Designing a minibinder against TsaE

A phenylalanine in a loop marks this site on TsaE, a tRNA threonylcarbamoyladenosine biosynthesis protein from Candidatus Yanofskybacteria. Nearby strands and helices complete the surface. All structures and binding effects here are inferred by computation, not observed.

Target sequence: MLFGSSPLYMLRLAMIYRTKGAKETKDLAKKILNKIDRPNPKKGLVVALEGELGAGKTTFVQGLARAFKIRTKLKSPTFSLIKHYEIPQSKNFKILYHIDCYRLKDHRDLAVLGVKDILASPENIILIEWSDRIRPILPKKLIKIHIDHISQNERKLSINFY

Starting binder, 74 residues: GALRRRIRRLEAEIRRRERQNIQMHLAYLAAKRRASPRDREALRRQYRRQHRRAEARIARLQKELGLARYRLEQ

Predicted starting complex, target first:
Amino acid sequence: MLFGSSPLYMLRLAMIYRTKGAKETKDLAKKILNKIDRPNPKKGLVVALEGELGAGKTTFVQGLARAFKIRTKLKSPTFSLIKHYEIPQSKNFKILYHIDCYRLKDHRDLAVLGVKDILASPENIILIEWSDRIRPILPKKLIKIHIDHISQNERKLSINFY
Amino acid sequence: GALRRRIRRLEAEIRRRERQNIQMHLAYLAAKRRASPRDREALRRQYRRQHRRAEARIARLQKELGLARYRLEQ
């Protein structure tokens, strides 16, 4: 047992960052990689990305993919639902899944795709944009990143470990 | 109209192919886990070819969808 009772574990500190543009948002993803890239026993690690359209969710995902040394350029999907990327020479994760729920009606659109198998494998890190659309199938333990506009170029990223 | 129906058809086709690609990926992972080290390389090469072709098909459909949406805005 690493940290004792559930109440103490539920008091995890939020990390707050400010960025001034896309480059800084990508650099932030690289900076915090070691806090994200940790073993998640028994289940895949979900990183839920929240924020308004254009807040920087995909930019952060691009930064994190680059930090994992994924060579394939990750593009913002206009209509894509799920894409996967092999992580070269991984320590904790072998596959990064990028899911964009923007155009989903609800979680049932993903259930028929076998997404629960993806969520169940500890070899997977799963980055989910617009994750509230699929809340019933999200694990209770996840990383939540909320991105707020402060100004046209400035963003606030709130990172919570659940 | 005809253009809106084409857009809906393209959207549905893209969704169907994304579902198929995810199922192919999961099947590949299951096959790789059971395979010998020698067979894993052949499986990986086969999967990479299939994946590349599947992604190319979706990319062509996405381009077609983009053009259809542009025409609708005219």

Each mutant is compared with the parent sequence, the best design so far. Substitutions are always in the binder, where positions 11 to 33 lie in the first helix and 44 to 72 in the second.

1. Problem: The binder's Arg15 rests on the target's Phe79, and its His25 hydrogen-bonds to the target's His84 and Tyr97. What would you expect from R15F and H25Y? Solution: Expect weaker predicted binding. No reliable pose emerges. The larger tyrosine may fit poorly, but either substitution could be responsible.

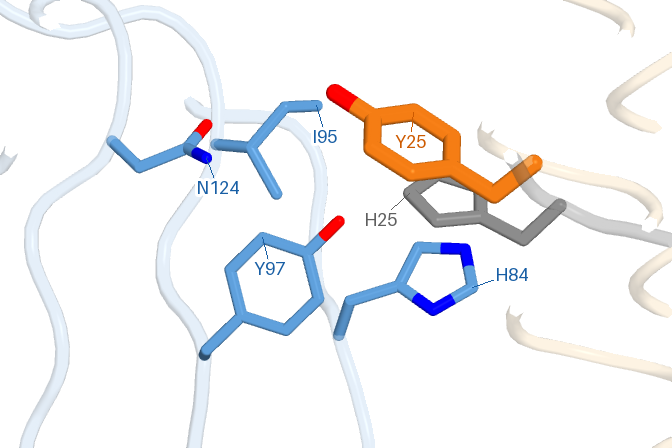
H25Y near the target's His84 and Tyr97, with the old side chain gray, the new one orange and target residues blue. The close-ups each come from a single predicted structure, whose polar contacts are dashed; the text counts only contacts that most of the models share.

2. Problem: The binder's Arg15, Arg19, Glu55 and Arg69 meet the target's Phe79, Leu113, Lys83 and Arg103, respectively. Would R15G, R19Y, E55A and R69F together bind more weakly or more strongly? Solution: More weakly, the prediction says, with no dependable pose. Losing a salt bridge and putting glycine in a helix may outweigh any relief of repulsion between arginines.

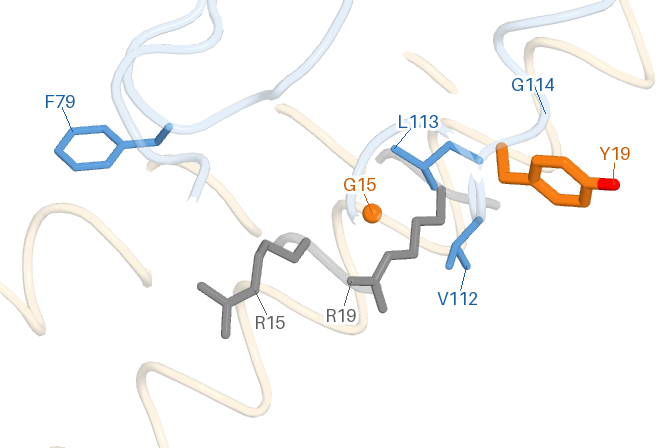
R19Y and R15G near the target's Phe79, Val112 and Leu113.

3. Problem: The binder's Gln62 has no lasting contact with the target. Could Q62E boost affinity? Solution: Yes, predicted binding improves greatly, and this becomes the parent sequence. Glu62 lies against the target's Phe79 and hydrogen-bonds to the backbone and side chain of its Ser80. The binder's Arg15 and Glu18 also gain contact with the target's Leu81. A carboxylate accepts hydrogen bonds through both oxygens, which probably suits this loop.

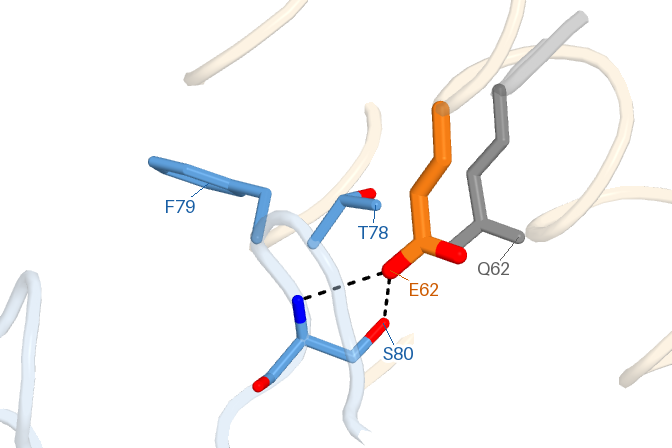
Q62E beside the target's Thr78, Phe79 and Ser80.

4. Problem: The binder's Glu18 bonds to the target's backbone at Leu81 and Ile82. Its Ile22 touches the target's Ile82 and Leu113, its Arg44 pairs with the target's Glu86, and its Glu62 holds the loop. Assess whether E18Q, I22W, R44K and E62Q damage binding. Solution: They do; predicted binding suffers. Trp22 reaches the target's Tyr97 and Ile118, but the pose shifts, Gln62 lets go and Lys44 only grazes Glu86. The added packing apparently cannot repay the lost contacts.

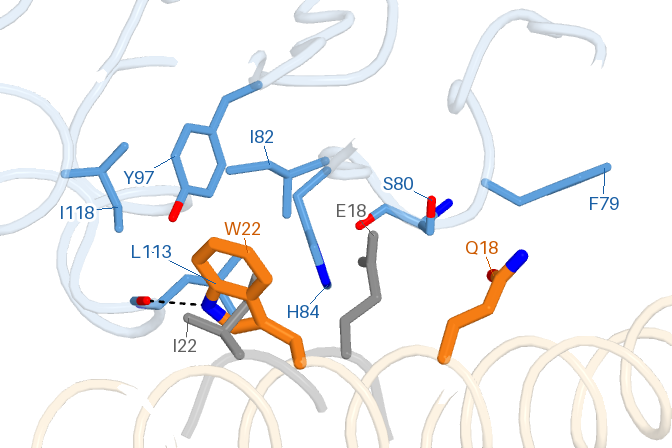
I22W and E18Q near the target's Ser80, Ile82, Tyr97 and Leu113.

5. Problem: The binder's Glu11 touches the target's Phe79, its Ile58 brushes the target's Ser80 and Lys83, and its Glu18 and Glu62 make backbone bonds. What would you expect from E11H, E18V, I58Y and E62Q? Solution: Expect much weaker predicted binding, without a credible pose. Removing both backbone-binding carboxylates is a plausible cause.

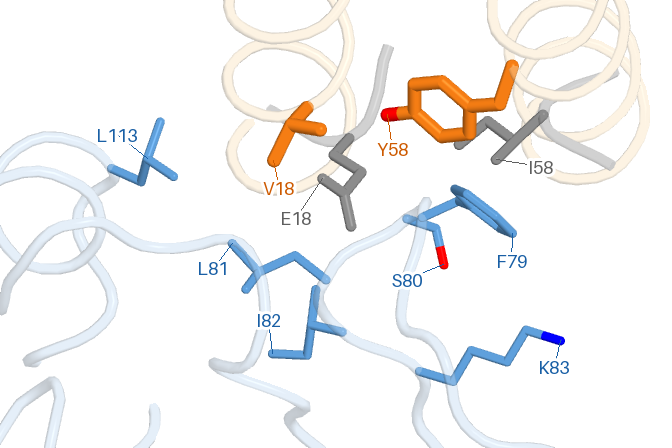
E18V and I58Y near the target's Ser80, Leu81 and Lys83.

6. Problem: The binder's Glu18 and Glu62 hold the target's backbone from Ser80 to Ile82. Would E18N and E62H weaken or strengthen binding? Solution: They weaken it greatly in the model. The shorter Asn18 merely touches the target's Leu81, while His62 bonds to the backbone of Phe79 instead of Ser80. The binder shifts and trades salt bridges, suggesting that polarity alone cannot replace the glutamates.

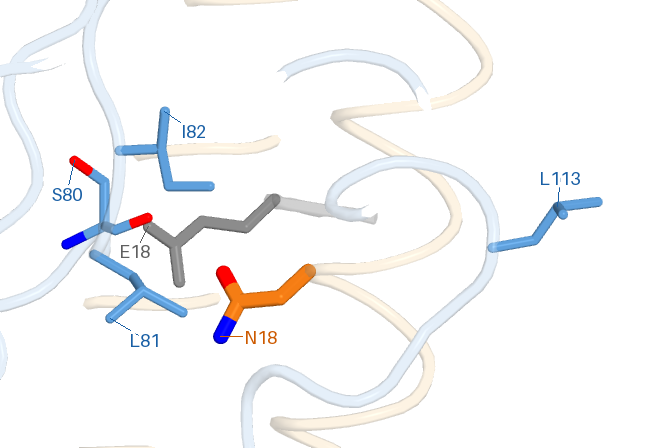
E18N beside the target's Ser80, Leu81 and Ile82.

7. Problem: The binder's His25 bonds to the target's His84 and Tyr97, and its Glu55 pairs with the target's Lys83. Its Leu26 and Ile58 skim the target's Asp117 and Ser80, respectively. Could H25A, L26Y, E55L and I58D boost affinity? Solution: No, computed binding falls sharply, and no pose is convincing. Lost packing at position 25 and the missing salt bridge may both contribute.

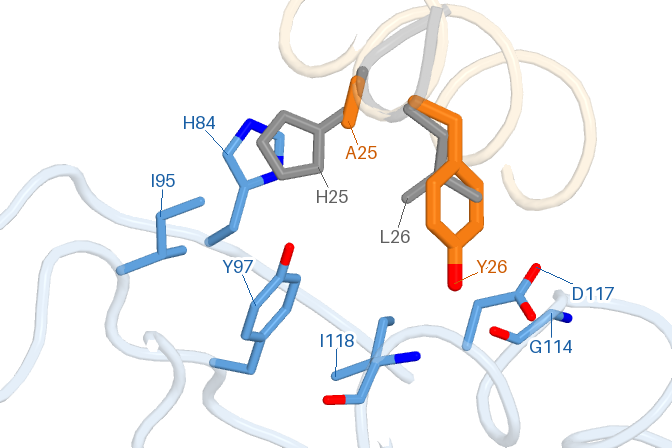
H25A and L26Y, overlaid on the parent's pose, near the target's His84, Tyr97 and Asp117.

8. Problem: Besides the contacts of Glu18, Ile22 and Glu55 already described, the binder's Arg48 grazes the target's Glu86. Assess whether E18H, I22M, R48N and E55Y damage binding. Solution: They do; predicted binding suffers badly. The pose is uncertain, perhaps because rings replace the glutamates serving the target's backbone and Lys83.

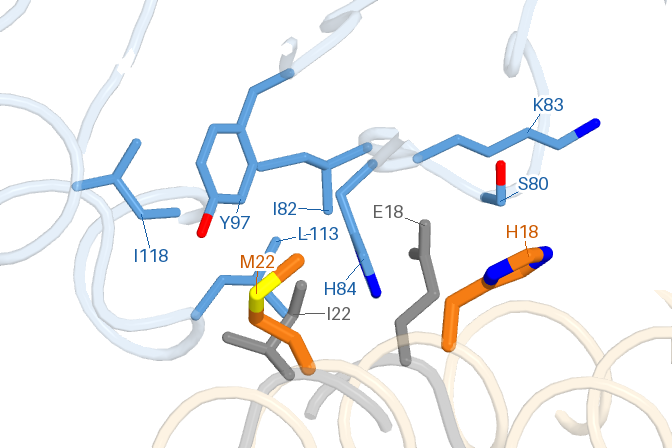
E18H and I22M near the target's Ser80, Ile82 and Leu113.

9. Problem: The binder's Leu26 brushes the target's Asp117, while its Glu62 bonds to the target's Ser80. What would you expect from L26I and E62N? Solution: Expect far weaker modelled binding, with no reliable pose. The shorter, neutral asparagine is the likelier cause, though it is not tested alone.

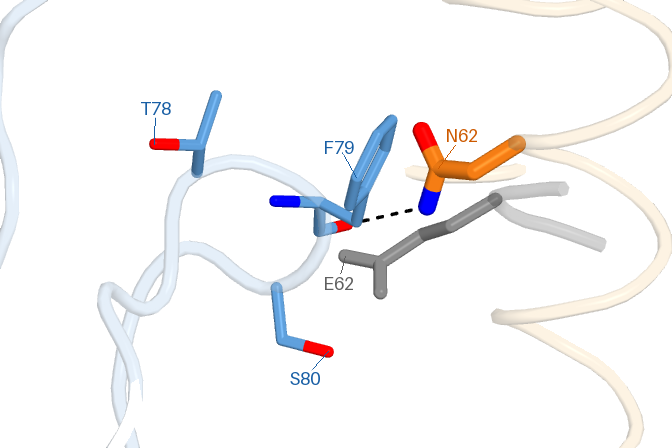
E62N beside the target's Phe79 and Ser80.

10. Problem: The binder's Tyr28 just reaches the target's Glu86, and its Glu62 still holds Ser80. Would Y28E and E62D bind more weakly or more strongly? Solution: Far more weakly, by prediction, and the pose is unresolved. Aspartate keeps the charge but may fall short of the loop, while Glu28 may repel the target's Glu86.

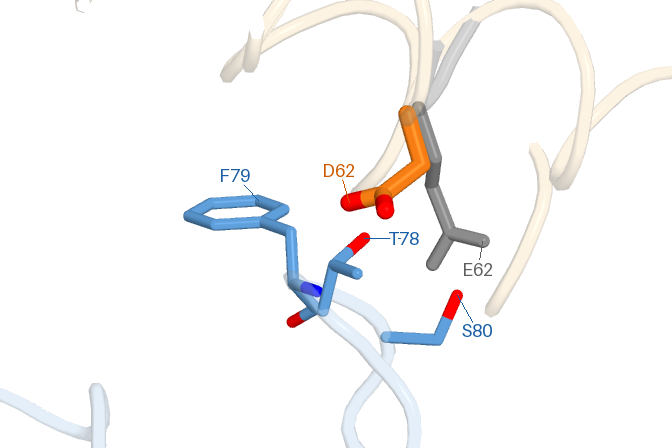
E62D, overlaid on the parent's pose, near the target's Phe79 and Ser80.

11. Problem: Neither Asn21 nor Arg33 of the binder touches the target consistently. Could N21S and R33K boost affinity? Solution: Yes, predicted binding improves, and both enter the parent sequence. Neither new residue makes a stable contact, so the contacts leave this gain unexplained.

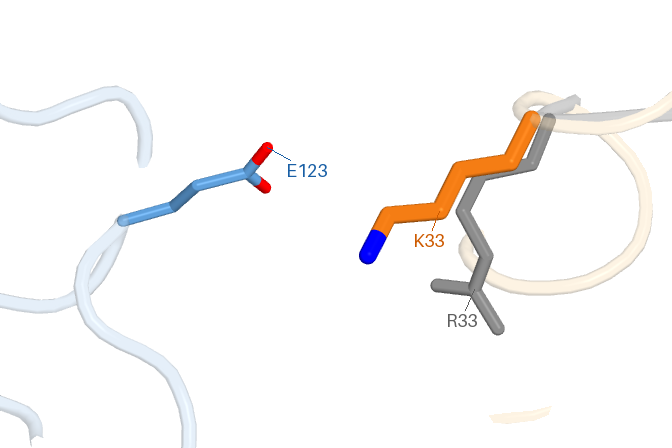
R33K near the target's Glu123.

12. Problem: The binder's Arg19 lies against the target's helical Val112 and Leu113. Assess whether R19L damages binding. Solution: It does; computed binding drops steeply. Leu19 keeps both contacts, but the binder's Glu11, Ile14 and Arg15 stop packing against the target's Phe79. Whether that causes the drop is unclear.

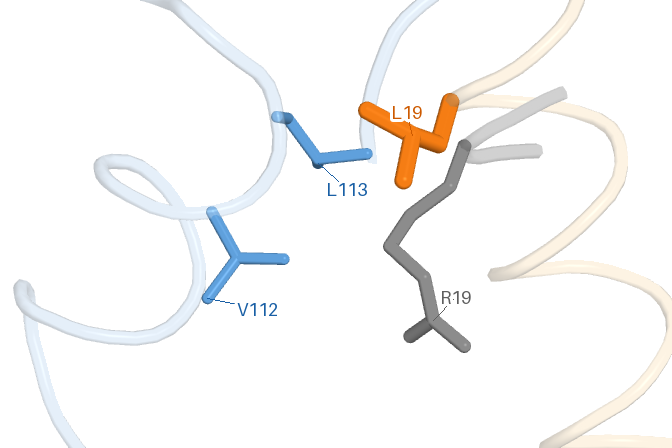
R19L beside the target's Val112 and Leu113.

13. Problem: The binder's Arg19 is as before, its Leu29 touches the target's Ile95, and its Met24 and Leu72 have no steady partners. What would you expect from R19L, M24N, L29M and L72A? Solution: Expect stronger predicted binding; all four join the parent sequence. Leu19 touches the target's Leu113, the longer Met29 spans its Lys94 and Ile95, and the binder's Ser21 backbone bonds to its His84. The same Phe79 packing disappears as with R19L alone, so that loss cannot by itself explain the earlier drop. The companion substitutions evidently compensate, though none is isolated.

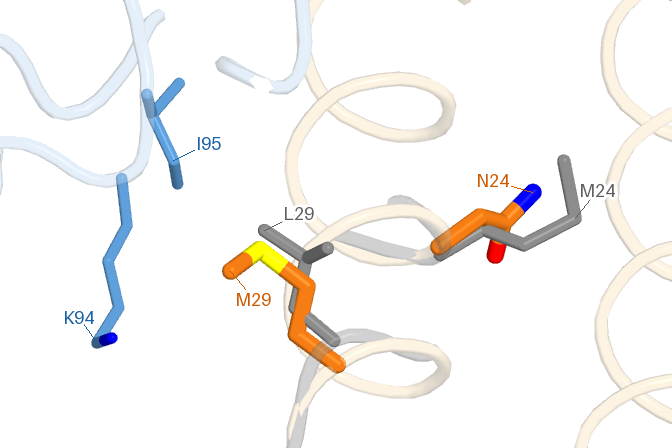
L29M and M24N, with the old binder overlaid on the new pose, near the target's Lys94 and Ile95.

14. Problem: The binder's Leu19 touches the target's Leu113, its Lys32 pairs with the target's Glu86, and its Glu62 and Leu65 meet the target's Phe79. Would L19I, K32S, E62K and L65A weaken or strengthen binding? Solution: They weaken it severely in the model, leaving no trustworthy pose. Lysine cannot accept the loop's hydrogen bonds, and the lost salt bridge and packing probably add to the cost.

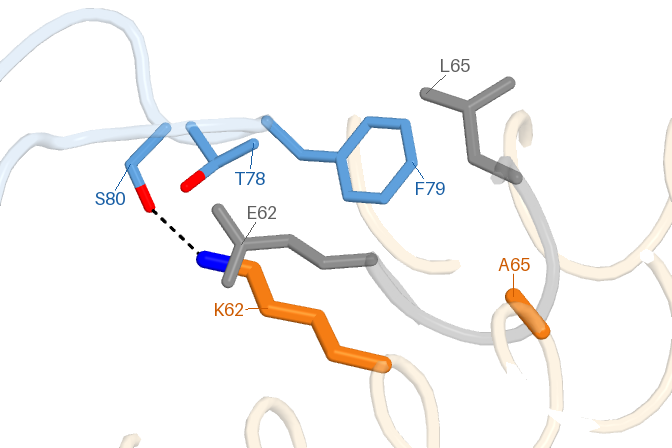
E62K and L65A near the target's Phe79 and Ser80.

15. Problem: The binder's Arg15 and Glu62 bond to the backbone of the target's Phe79, its Leu65 packs against that residue, and its Tyr47 skims the target's His84. Could R15E, Y47L, E62A and L65V boost affinity? Solution: No, predicted binding is much reduced, and no pose is dependable. Stripping the loop of several partners at once is the likely reason.

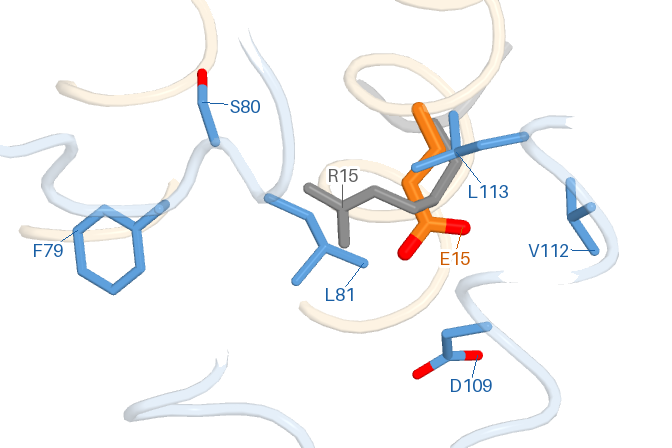
R15E, overlaid on the parent's pose, near the target's Phe79, Leu81 and Asp109.

16. Problem: The binder's His25 bonds to the target's His84 and touches its Glu86 and Ile95, while the binder's Leu26 brushes the target's Ile95 and Tyr97. Assess whether H25L and L26N damage binding. Solution: They don't; predicted binding improves, and both are kept. Leu25 packs against His84 and Ile95, and Asn26 grazes Tyr97. The binder's Tyr28 gains a hydrogen bond to Glu86, and its Arg44 a salt bridge. Leucine may supply the packing while leaving Glu86 to better partners.

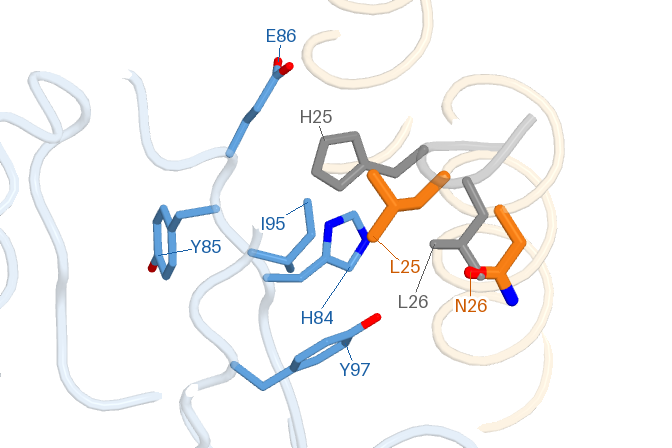
H25L and L26N near the target's His84, Glu86, Ile95 and Tyr97.

This last mutant is the best overall, with a confidently modelled interface and far better predicted binding than the start. It carries R19L, N21S, M24N, H25L, L26N, L29M, R33K, Q62E and L72A.

Final binder: GALRRRIRRLEAEIRRRELQSIQNLNAYMAAKKRASPRDREALRRQYRRQHRRAEARIARLEKELGLARYRAEQ

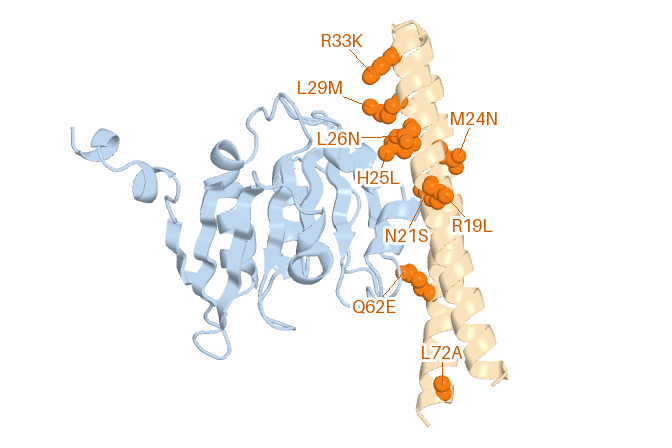
The final complex, with the target pale blue, the binder pale orange and side chains that differ from the start as orange spheres.

The predictions favor a binder that hydrogen-bonds to the target's backbone from Phe79 to Ile82. Glutamate at binder position 62 has the clearest support, joined by Glu18 and Arg15, with Leu65 against the target's Phe79. Nonpolar side chains at binder positions 19, 22, 25 and 29 cover the target's Leu113, Ile82, His84 and Ile95, although Leu19 is favored only alongside other substitutions.

Polar partners complete the modelled interface. The binder's Tyr28, Lys32 and Arg44 meet the target's Glu86, while its Glu55, Lys33 and Ser21 meet the target's Lys83, Glu123 and His84, respectively.

The predictions argue against shortening or neutralizing Glu18 and Glu62, removing Glu55, or placing large aromatic rings at positions 22 and 25. Those warnings come from combined substitutions, so each individual cost remains uncertain.